# An antibody Fv against a Leptonema illini Activator of Hsp90 ATPase 1 family protein

A loop glutamate stood out on the target, the Activator of Hsp90 ATPase 1 family protein from Leptonema illini. Both chains of the starting antibody Fv converged on it. All structures and binding outcomes here came from computation, and none was measured.

Target: MLIDRTLQKTTVIHATAEAIWDALINPAKIKEYLYGTDTECDWKKGSPLVFRGQYEGHTYEDRGTILDIETGRSLSYSYWSSMSPLPDLPENYATVSFQLLPANGAVTLQLTQRGFTSEEGFSHSDTGWDQVLQKLKEIAER

Starting Fv: VH: EVQLQQSGTVLARPGASVKMSCEASGYLYSMLIFHWVKQRPGQGLEWIGAIILTRGKISYIQKFKGKAKLTAVTSTTSVYMELSSLTNEDSAVYYCTLRIFRLFPDYWGQGTLVTVSA VL: EIVLTQSPVTLSVTPGDSVSLSCRASRDVDIFVHWFQQTSHESPRLLIKYAYNLDSGIPSRFSGSGSGTDFTLSINSVETEDFGMYFCQQIYDKPTTFGGGTKLEIK

Structure prediction before any mutation:
């Protein structure tokens, strides 16, 4: 059952849009800010998106699909985690979106996520994105 | 904030069994993996086993197979560990810990002291 | 199961010294190692996760490095509250074993 919660984060990053885009899609950089997660994706609209890794001795495989992509500008994908309490069914997929907005010698990275089914799931993502976005900023600003 | 409350100190005789509990409260995400860790006085940390609350999937380190038995009650978000055939080697503090996928807080209970003496 | 070997077993230092603690895994565990501090008979405290990621609220004098089989926890300018036990744990494969620990003590 969907709840009416949309997660929004805004991060100002002092780097080029190109550097931020690389951090968003480059599997080596994703591995760095997503705690060892391996990523497989062709980064084209309709491409499958797969995240794989180990967590507490358990393998996991998260799945999604690229919904829209404009290189260097925006990325949107559907997402389901194998560690979620919900089964792998279309109604249990979240939508995650990024937009890069250049301004004043920096780039504002906007994140939105919707498709939450509980307040607990929202709070989990809210906390997790704060930490991920801070690491992504650090990587991009190198 | 998540809190783990463990059951109280146990005094036991050799050969007896003890069952201890760990109850999680607060803001919980439903894929929960509870771990049990042993620490003898002045000794290091020893991983015993884990249980995935919602799936009931259980794993043990070989040393504790047949010694420890993990169970869980999903409705109260509680896990239990039973230790059997107690010896002096089982005298220790036993911690439960909880780790949640994609959250970094590492939640530890306060520990349960088990003392085995004749 | 994966064995973690910590060295040294005991490290005696004066406050202000900088130290490095070693954790070696019996097999490749990628970056899947955590470091814990235990400075009293209380529950251990997470310091470093995934080899090099400082946990929230941990002072910047702590740092971690390594991948594969060799991991290092470094403390730059040890403070008096840092004395105690340090444990590494691998979380790559079950059972998620701990190292034997390193005792950091005042000289």
């Amino acid at each position: 059952m969907l709840i009416d919660r949309t997660l929004q984060k805004t991060t100002v990053i002092h780097a080029t849009a190109e550097a931020i885009w690389d951090a968003l899609i480059n599997p080596a950089k994703i591995k760095e800010y997503l705690y060892g997660t391996d990523t497989e994706c062709d980064w084209k609209k309709g491409s499958p998106l797969v995240f794989r890794g180990q967590y507490e001795g358990h393998t996991y495989e998260d799945r999604g699909t690229i919904l829209d992509i404009e290189t260097g500008r925006s990325l949107s994908y559907s997402y389901w985690s194998s560690m979620s309490p919900l089964p792998d069914l279309p109604e249990n997929y979240a939508t995650v979106s990024f937009q890069l907005l250049p301004a004043n010698g920096a780039v504002t990275l906007q994140l939105t996520q919707r498709g939450f089914t509980s307040e607990e799931g929202f709070s989990h993502s809210d906390t997790g994105w704060d930490q991920v976005l801070q690491k992504l900023k650090e990587i991009a600003e190198r | 904030e998540v809190q783990l409350q463990q059951s109280g100190t146990v005094l036991a005789r050799p050969g007896a069994s003890v069952k201890m509990s760990c109850e999680a409260s607060g803001y919980l995400y439903s894929m929960l993996i509870f771990h049990w860790v042993k620490q003898r006085p002045g000794q290091g940390l020893e991983w015993i086993g884990a249980i995935i609350l919602t799936r009931g999937k259980i794993s043990y380190i070989q040393k504790f197979k047949g010694k420890a038995k993990l169970t869980a009650v999903t409705s109260t978000t509680s896990v239990y560990m039973e230790l059997s055939s107690l010896t002096n080697e089982d005298s220790a503090v036993y911690y439960c810990t909880l780790r949640i996928f994609r959250l970094f807080p590492d939640y530890w209970g306060q520990g349960t002291l088990v003392t085995v003496s004749a | 199961e994966i064995v973690l070997t910590q060295s040294p077993v005991t490290l005696s230092v004066t406050p202000g010294d900088s130290v490095s603690l070693s954790c070696r895994a019996s097999r490749d565990v990628d970056i899947f190692v955590h470091w814990f501090q235990q400075t009293s008979h209380e529950s251990p405290r997470l310091l470093i996760k995934y080899a090099y990621n400082l946990d929230s609220g941990i002072p910047s004098r702590f740092s971690g490095s390594g991948s594969g089989t060799d991991f290092t926890l470094s403390i730059n300018s040890v403070e008096t509250e840092d004395f105690g036990m340090y444990f590494c744990q691998q979380i790559y494969d079950k059972p998620t074993t701990f190292g034997g620990g390193t005792k950091l003590e005042i000289k």

Numbering is sequential along each chain. Binder residues are marked VH or VL, and unmarked residues belong to the target. Each candidate was made from the current lead and compared with it.

## The VH loops around Y55 and Q131

The first candidate was VH Y27L + VH F101K. VH Y27 had hydrogen-bonded to E119, E120 and S123, while VH F101 lay against Y55, Y60 and M83. Predicted affinity was far lower. The complex could not be modelled reliably, so neither change could be singled out, though placing a charge among hydrophobic side chains was a plausible cost.

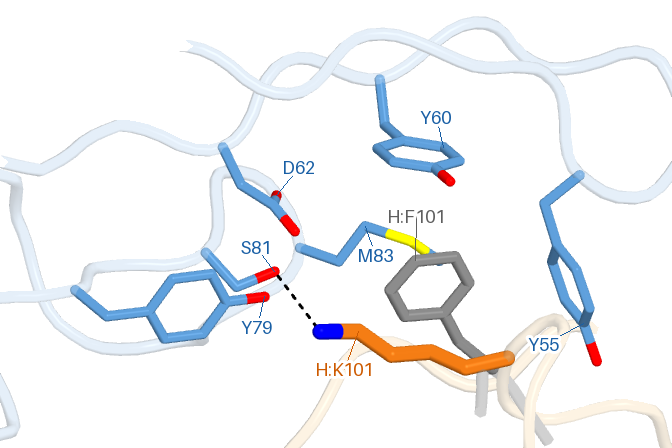
VH F101K near Y55, Y60 and M83, with the old side chain gray, the new one orange and target residues blue. Dashes in these pictures mark polar contacts in a single prediction; the text follows the consensus of the predictions, so the two can differ.

In VH M31F + VL P95V, the methionine had touched M83 and the proline had no stable contact. The pair was predicted to strengthen binding greatly and became the current lead. VH F31 reached Y55 and H58 as well as M83, while VL V95 stayed off the target. Broader packing or altered loop geometry could have contributed.

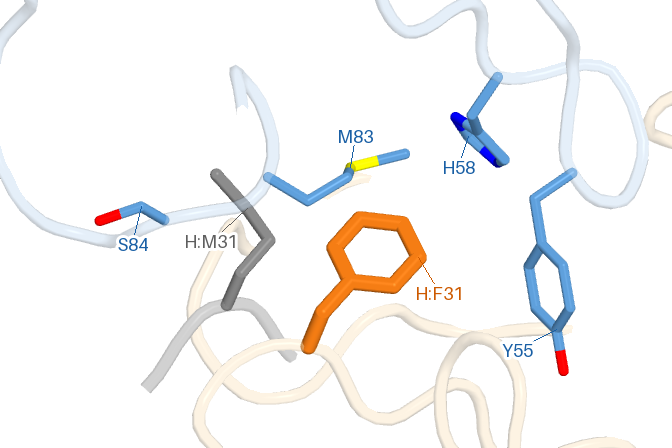
VH M31F beside Y55, H58 and M83.

Next came VH F104Y + VH P105N. The phenylalanine had rested on Y35, its backbone bonded to Q131, and the proline had no regular partner. Predicted affinity was higher, and both changes were kept. VH Y104 packed against Y35 and Q131, and VH N105 hydrogen-bonded to Q131, suggesting a better fit against that helix.

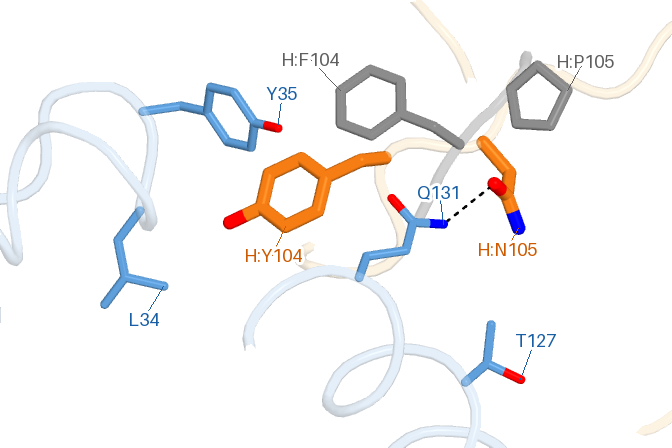
VH F104Y + VH P105N near Y35 and Q131.

VH K57L + VH F101H replaced a lysine that grazed H58 and the ring lying against Y55, Y60 and M83. By the model, this candidate was much less likely to bind. VH L57 remained peripheral, but VH H101 only brushed Y55, and VH L103 lost H124 and T127. Histidine was probably too polar for the patch.

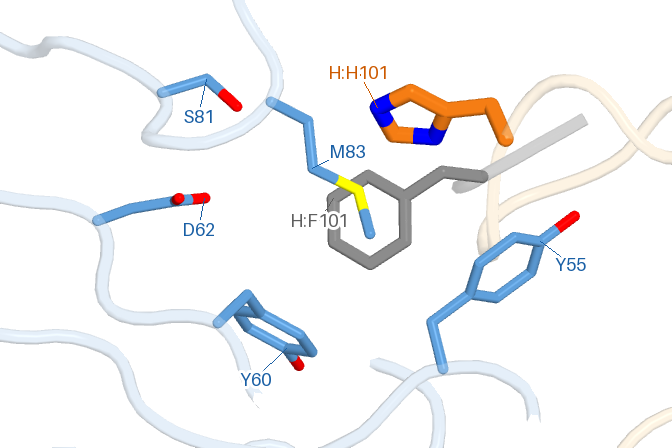
VH F101H among Y55, Y60 and M83.

## K135 and the E56 loop

Before VL N53D + VL T96S, the asparagine had touched Y35 and hydrogen-bonded to K135, and the threonine had met E56. Predicted affinity was about the same, so the current lead stayed. VL D53 formed a salt bridge with K135 and a hydrogen bond to Y35, while VL S96 lost E56. Gain and loss may have cancelled.

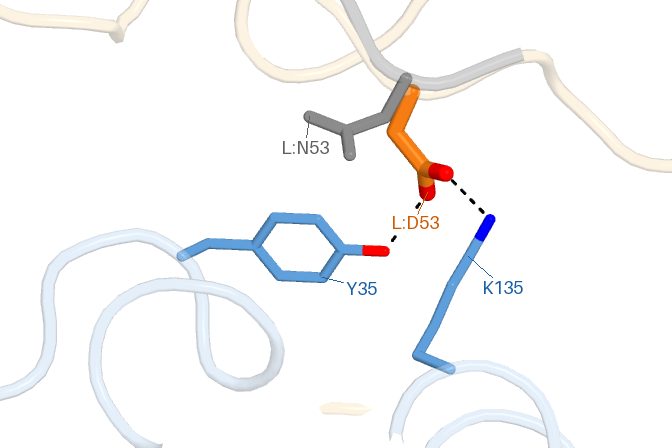
VL N53D with Y35 and K135.

VH I33L + VH K57E altered an isoleucine touching Y55 and E56 and the lysine near H58. The changes were predicted to be harmless but were not adopted. VH L33 kept only E56, and VH E57 scarcely reached H58. VH H35 lost its bond to E56, perhaps offset by new packing from VH R99.

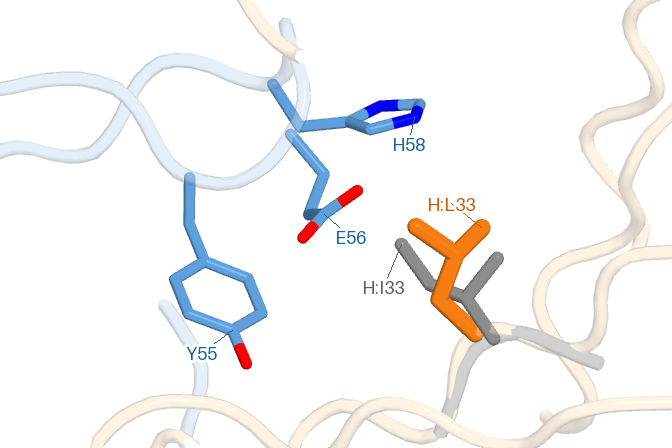
VH I33L beside Y55, E56 and H58.

## The surface from Y35 to M83

VH F101I + VH Y104F changed the ring on Y55, Y60 and M83 and the ring on Y35 and Q131. Modelled binding hardly moved, and neither was retained. VH I101 held Y55 and M83 but not Y60, while VH F104 kept its partners and added Y55. Preserving hydrophobic character apparently sufficed in this pairing.

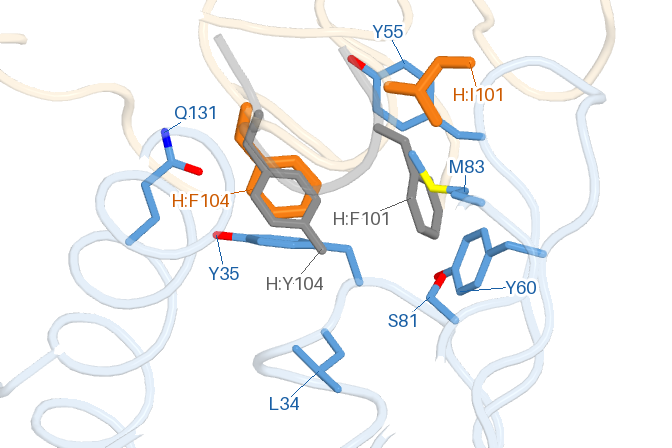
VH F101I + VH Y104F near Y35, Y55, M83 and Q131.

In VH I52N + VH Y104Q, the isoleucine had contacted H58, and the tyrosine Y35 and Q131. The pair was predicted to weaken binding. Both new residues kept those partners, and VH N52 even hydrogen-bonded to H58, but VH N105 lost its bond to Q131. Polar amides may have replaced nonpolar surface poorly.

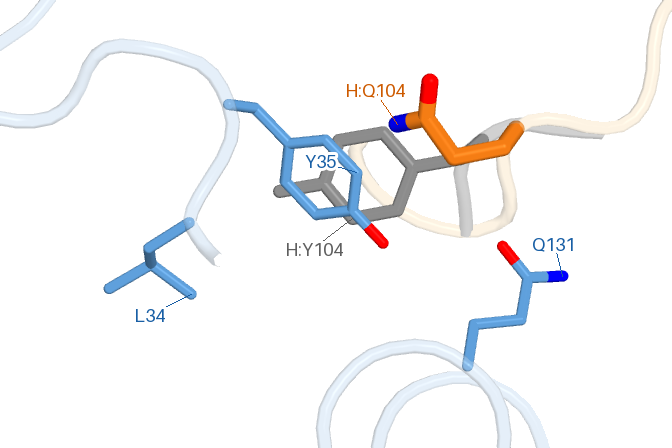
VH Y104Q with L34, Y35 and Q131.

VH S30G + VL N53D followed. The serine had bonded to the M83 backbone and touched H124, and the asparagine had met Y35 and K135. This candidate was more likely to bind, by the model, and became the current lead. VH G30 only skimmed M83 and P85. VL D53 paired with the charge of K135 and hydrogen-bonded to Y35 and Q131, while VH N105 released Q131. Since the aspartate had brought no net gain alongside VL T96S, either the glycine or keeping VL T96 probably mattered.

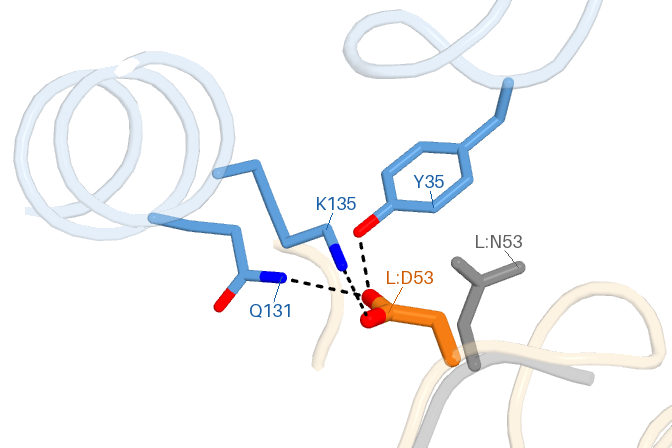
VL N53D near Y35, Q131 and K135.

VL K49P + VL T96E replaced a framework lysine at the edge of Y35 and Q131 and the threonine against E56. Predicted affinity fell. VL E96 sat near E56, where like charges probably repelled. The proline made no lasting contact and may have disturbed the adjoining loop, since VL D53 lost Y35.

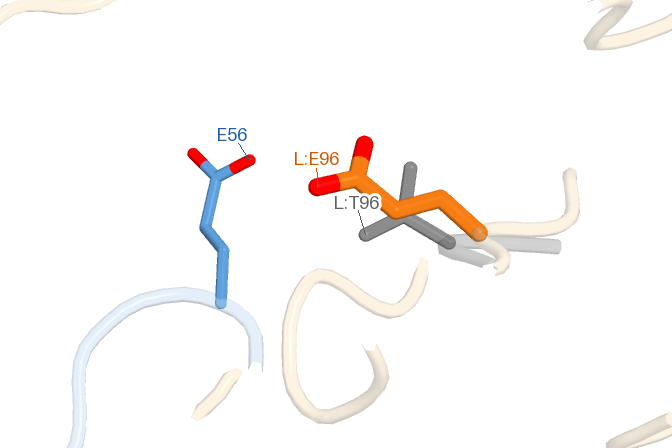
VL T96E beside E56.

In VH R55H + VL Y50I, the arginine had bonded to the S82 backbone and the tyrosine had leaned on Y35. The combination was predicted to be harmful. VH H55 lost contact with the target, while VL I50 still met Y35. Shorter reach or the missing aromatic face could explain the result.

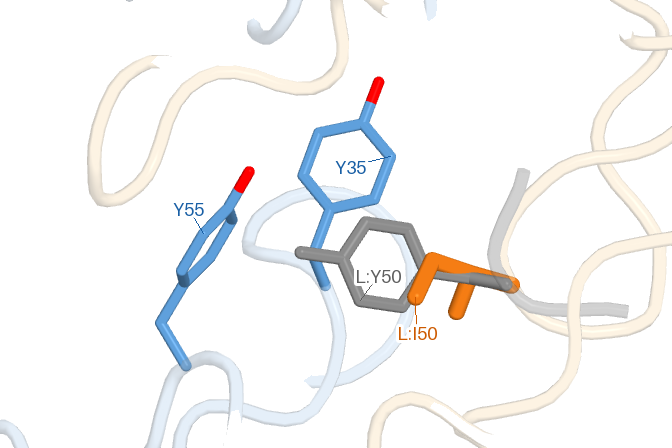
VL Y50I near Y35 and Y55.

## The VL rim and the Y55 to H58 turn

VL Y52F + VL K94R changed a tyrosine bonded to the E32 backbone and a lysine lying along G57 and H58. Predicted affinity stayed level, and the current lead stood. VL F52 lost E32, while VL R94 added a bond to the G57 backbone, possibly an even trade.

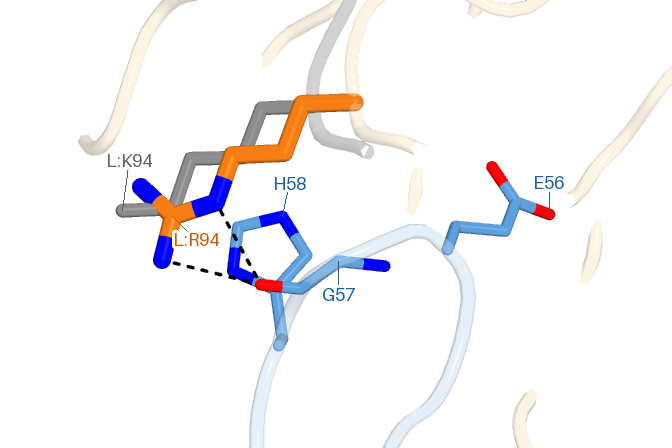
VL K94R with E56, G57 and H58.

VH I100E + VL D93S involved residues with only glancing contacts, the isoleucine with Y55 and H124 and the aspartate with E56 and G57. The model made this candidate less likely to bind. VH E100 bonded to Y55 through its backbone, VL S93 stayed marginal, and VL D53 lost Q131. These contacts did not clearly explain the decline.

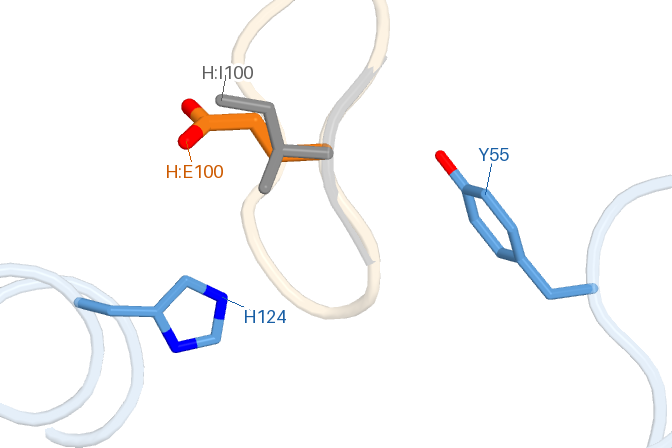
VH I100E near Y55 and H124.

VH F31M + VL Y52L removed the ring spanning Y55, H58 and M83 and the tyrosine bonded to E32. The pair was predicted to be neutral and was not kept. VH M31 retained H58 and M83, and VL L52 lost E32. This cautioned against crediting the earlier large gain to VH F31 alone.

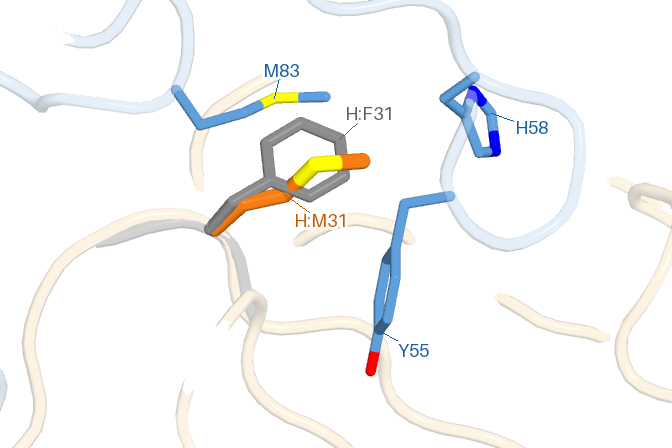
VH F31M beside Y55, H58 and M83.

## CDR-H3 and CDR-L3

In VH L103V + VL K94H, the leucine had rested on H124 and T127, and the lysine on G57 and H58. Expected affinity was similar, leaving the current lead in place. VH V103 kept H124 and bonded to Q131 through its backbone, while VL H94 made a backbone bond with E56. These bonds may have balanced the lost packing.

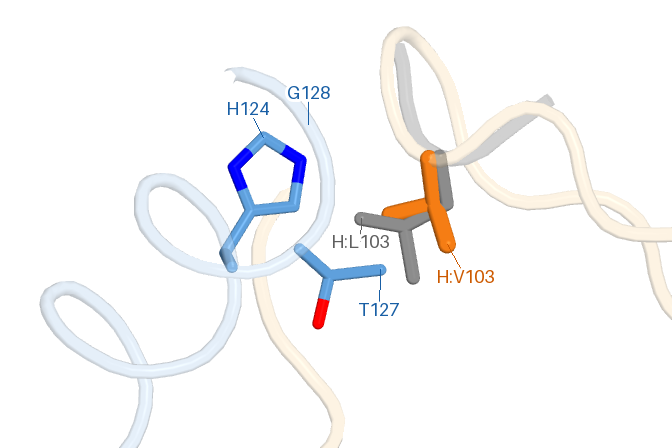
VH L103V near H124, T127 and G128.

VH F101D + VL Y92Q replaced the ring on Y55, Y60 and M83 and a tyrosine whose backbone bonded to Q54. The changes were predicted to weaken binding. VH D101 kept only M83, VL Q92 made faint contacts, and VH R102 lost its salt bridge to D62. A short acid probably suited the hydrophobic patch poorly.

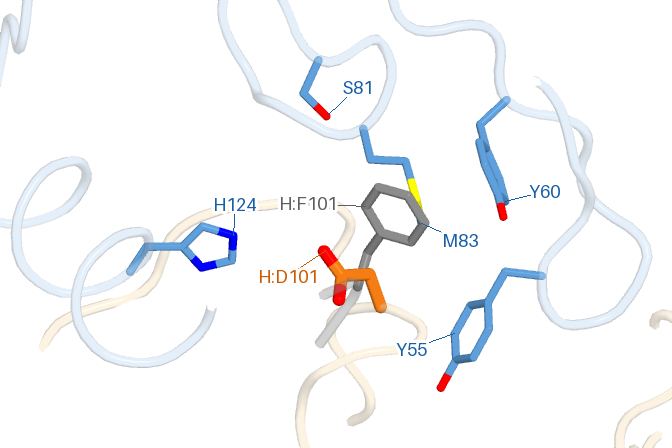
VH F101D among Y55, Y60 and M83.

## The whole interface

The best design carried VH S30G + VH M31F + VH F104Y + VH P105N + VL N53D + VL P95V. Its predicted affinity was far higher than that of the starting Fv, and its interface was modelled with confidence.

Final Fv: VH: EVQLQQSGTVLARPGASVKMSCEASGYLYGFLIFHWVKQRPGQGLEWIGAIILTRGKISYIQKFKGKAKLTAVTSTTSVYMELSSLTNEDSAVYYCTLRIFRLYNDYWGQGTLVTVSA VL: EIVLTQSPVTLSVTPGDSVSLSCRASRDVDIFVHWFQQTSHESPRLLIKYAYDLDSGIPSRFSGSGSGTDFTLSINSVETEDFGMYFCQQIYDKVTTFGGGTKLEIK

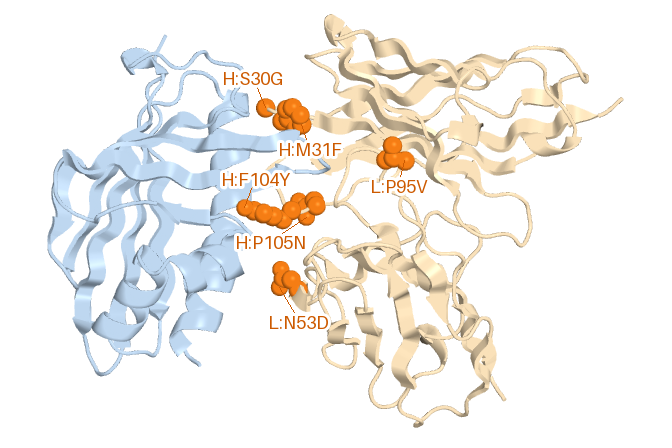
The final complex, with the target pale blue, the binder pale orange and side chains that differ from the start as orange spheres.

The predictions favored a hydrophobic side chain at VH 101 against Y55 and M83, with phenylalanine or methionine nearby at VH 31. Around Y35 they favored aromatic rings at VH 104 and VL 50, and accommodated aspartate at VL 53 facing K135. The favored design also held E56 with VH H35, VH R99 and VL T96, reached D62 and S82 with VH R102 and VH R55, and covered the E120 helix with VH Y27 and VH Y29.

Candidates with polar or charged residues at VH 101, glutamate at VL 96 or VH 100, or amides at VH 52 and VH 104 were predicted to bind less well. Because changes always came in pairs, each single-position preference remained an inference.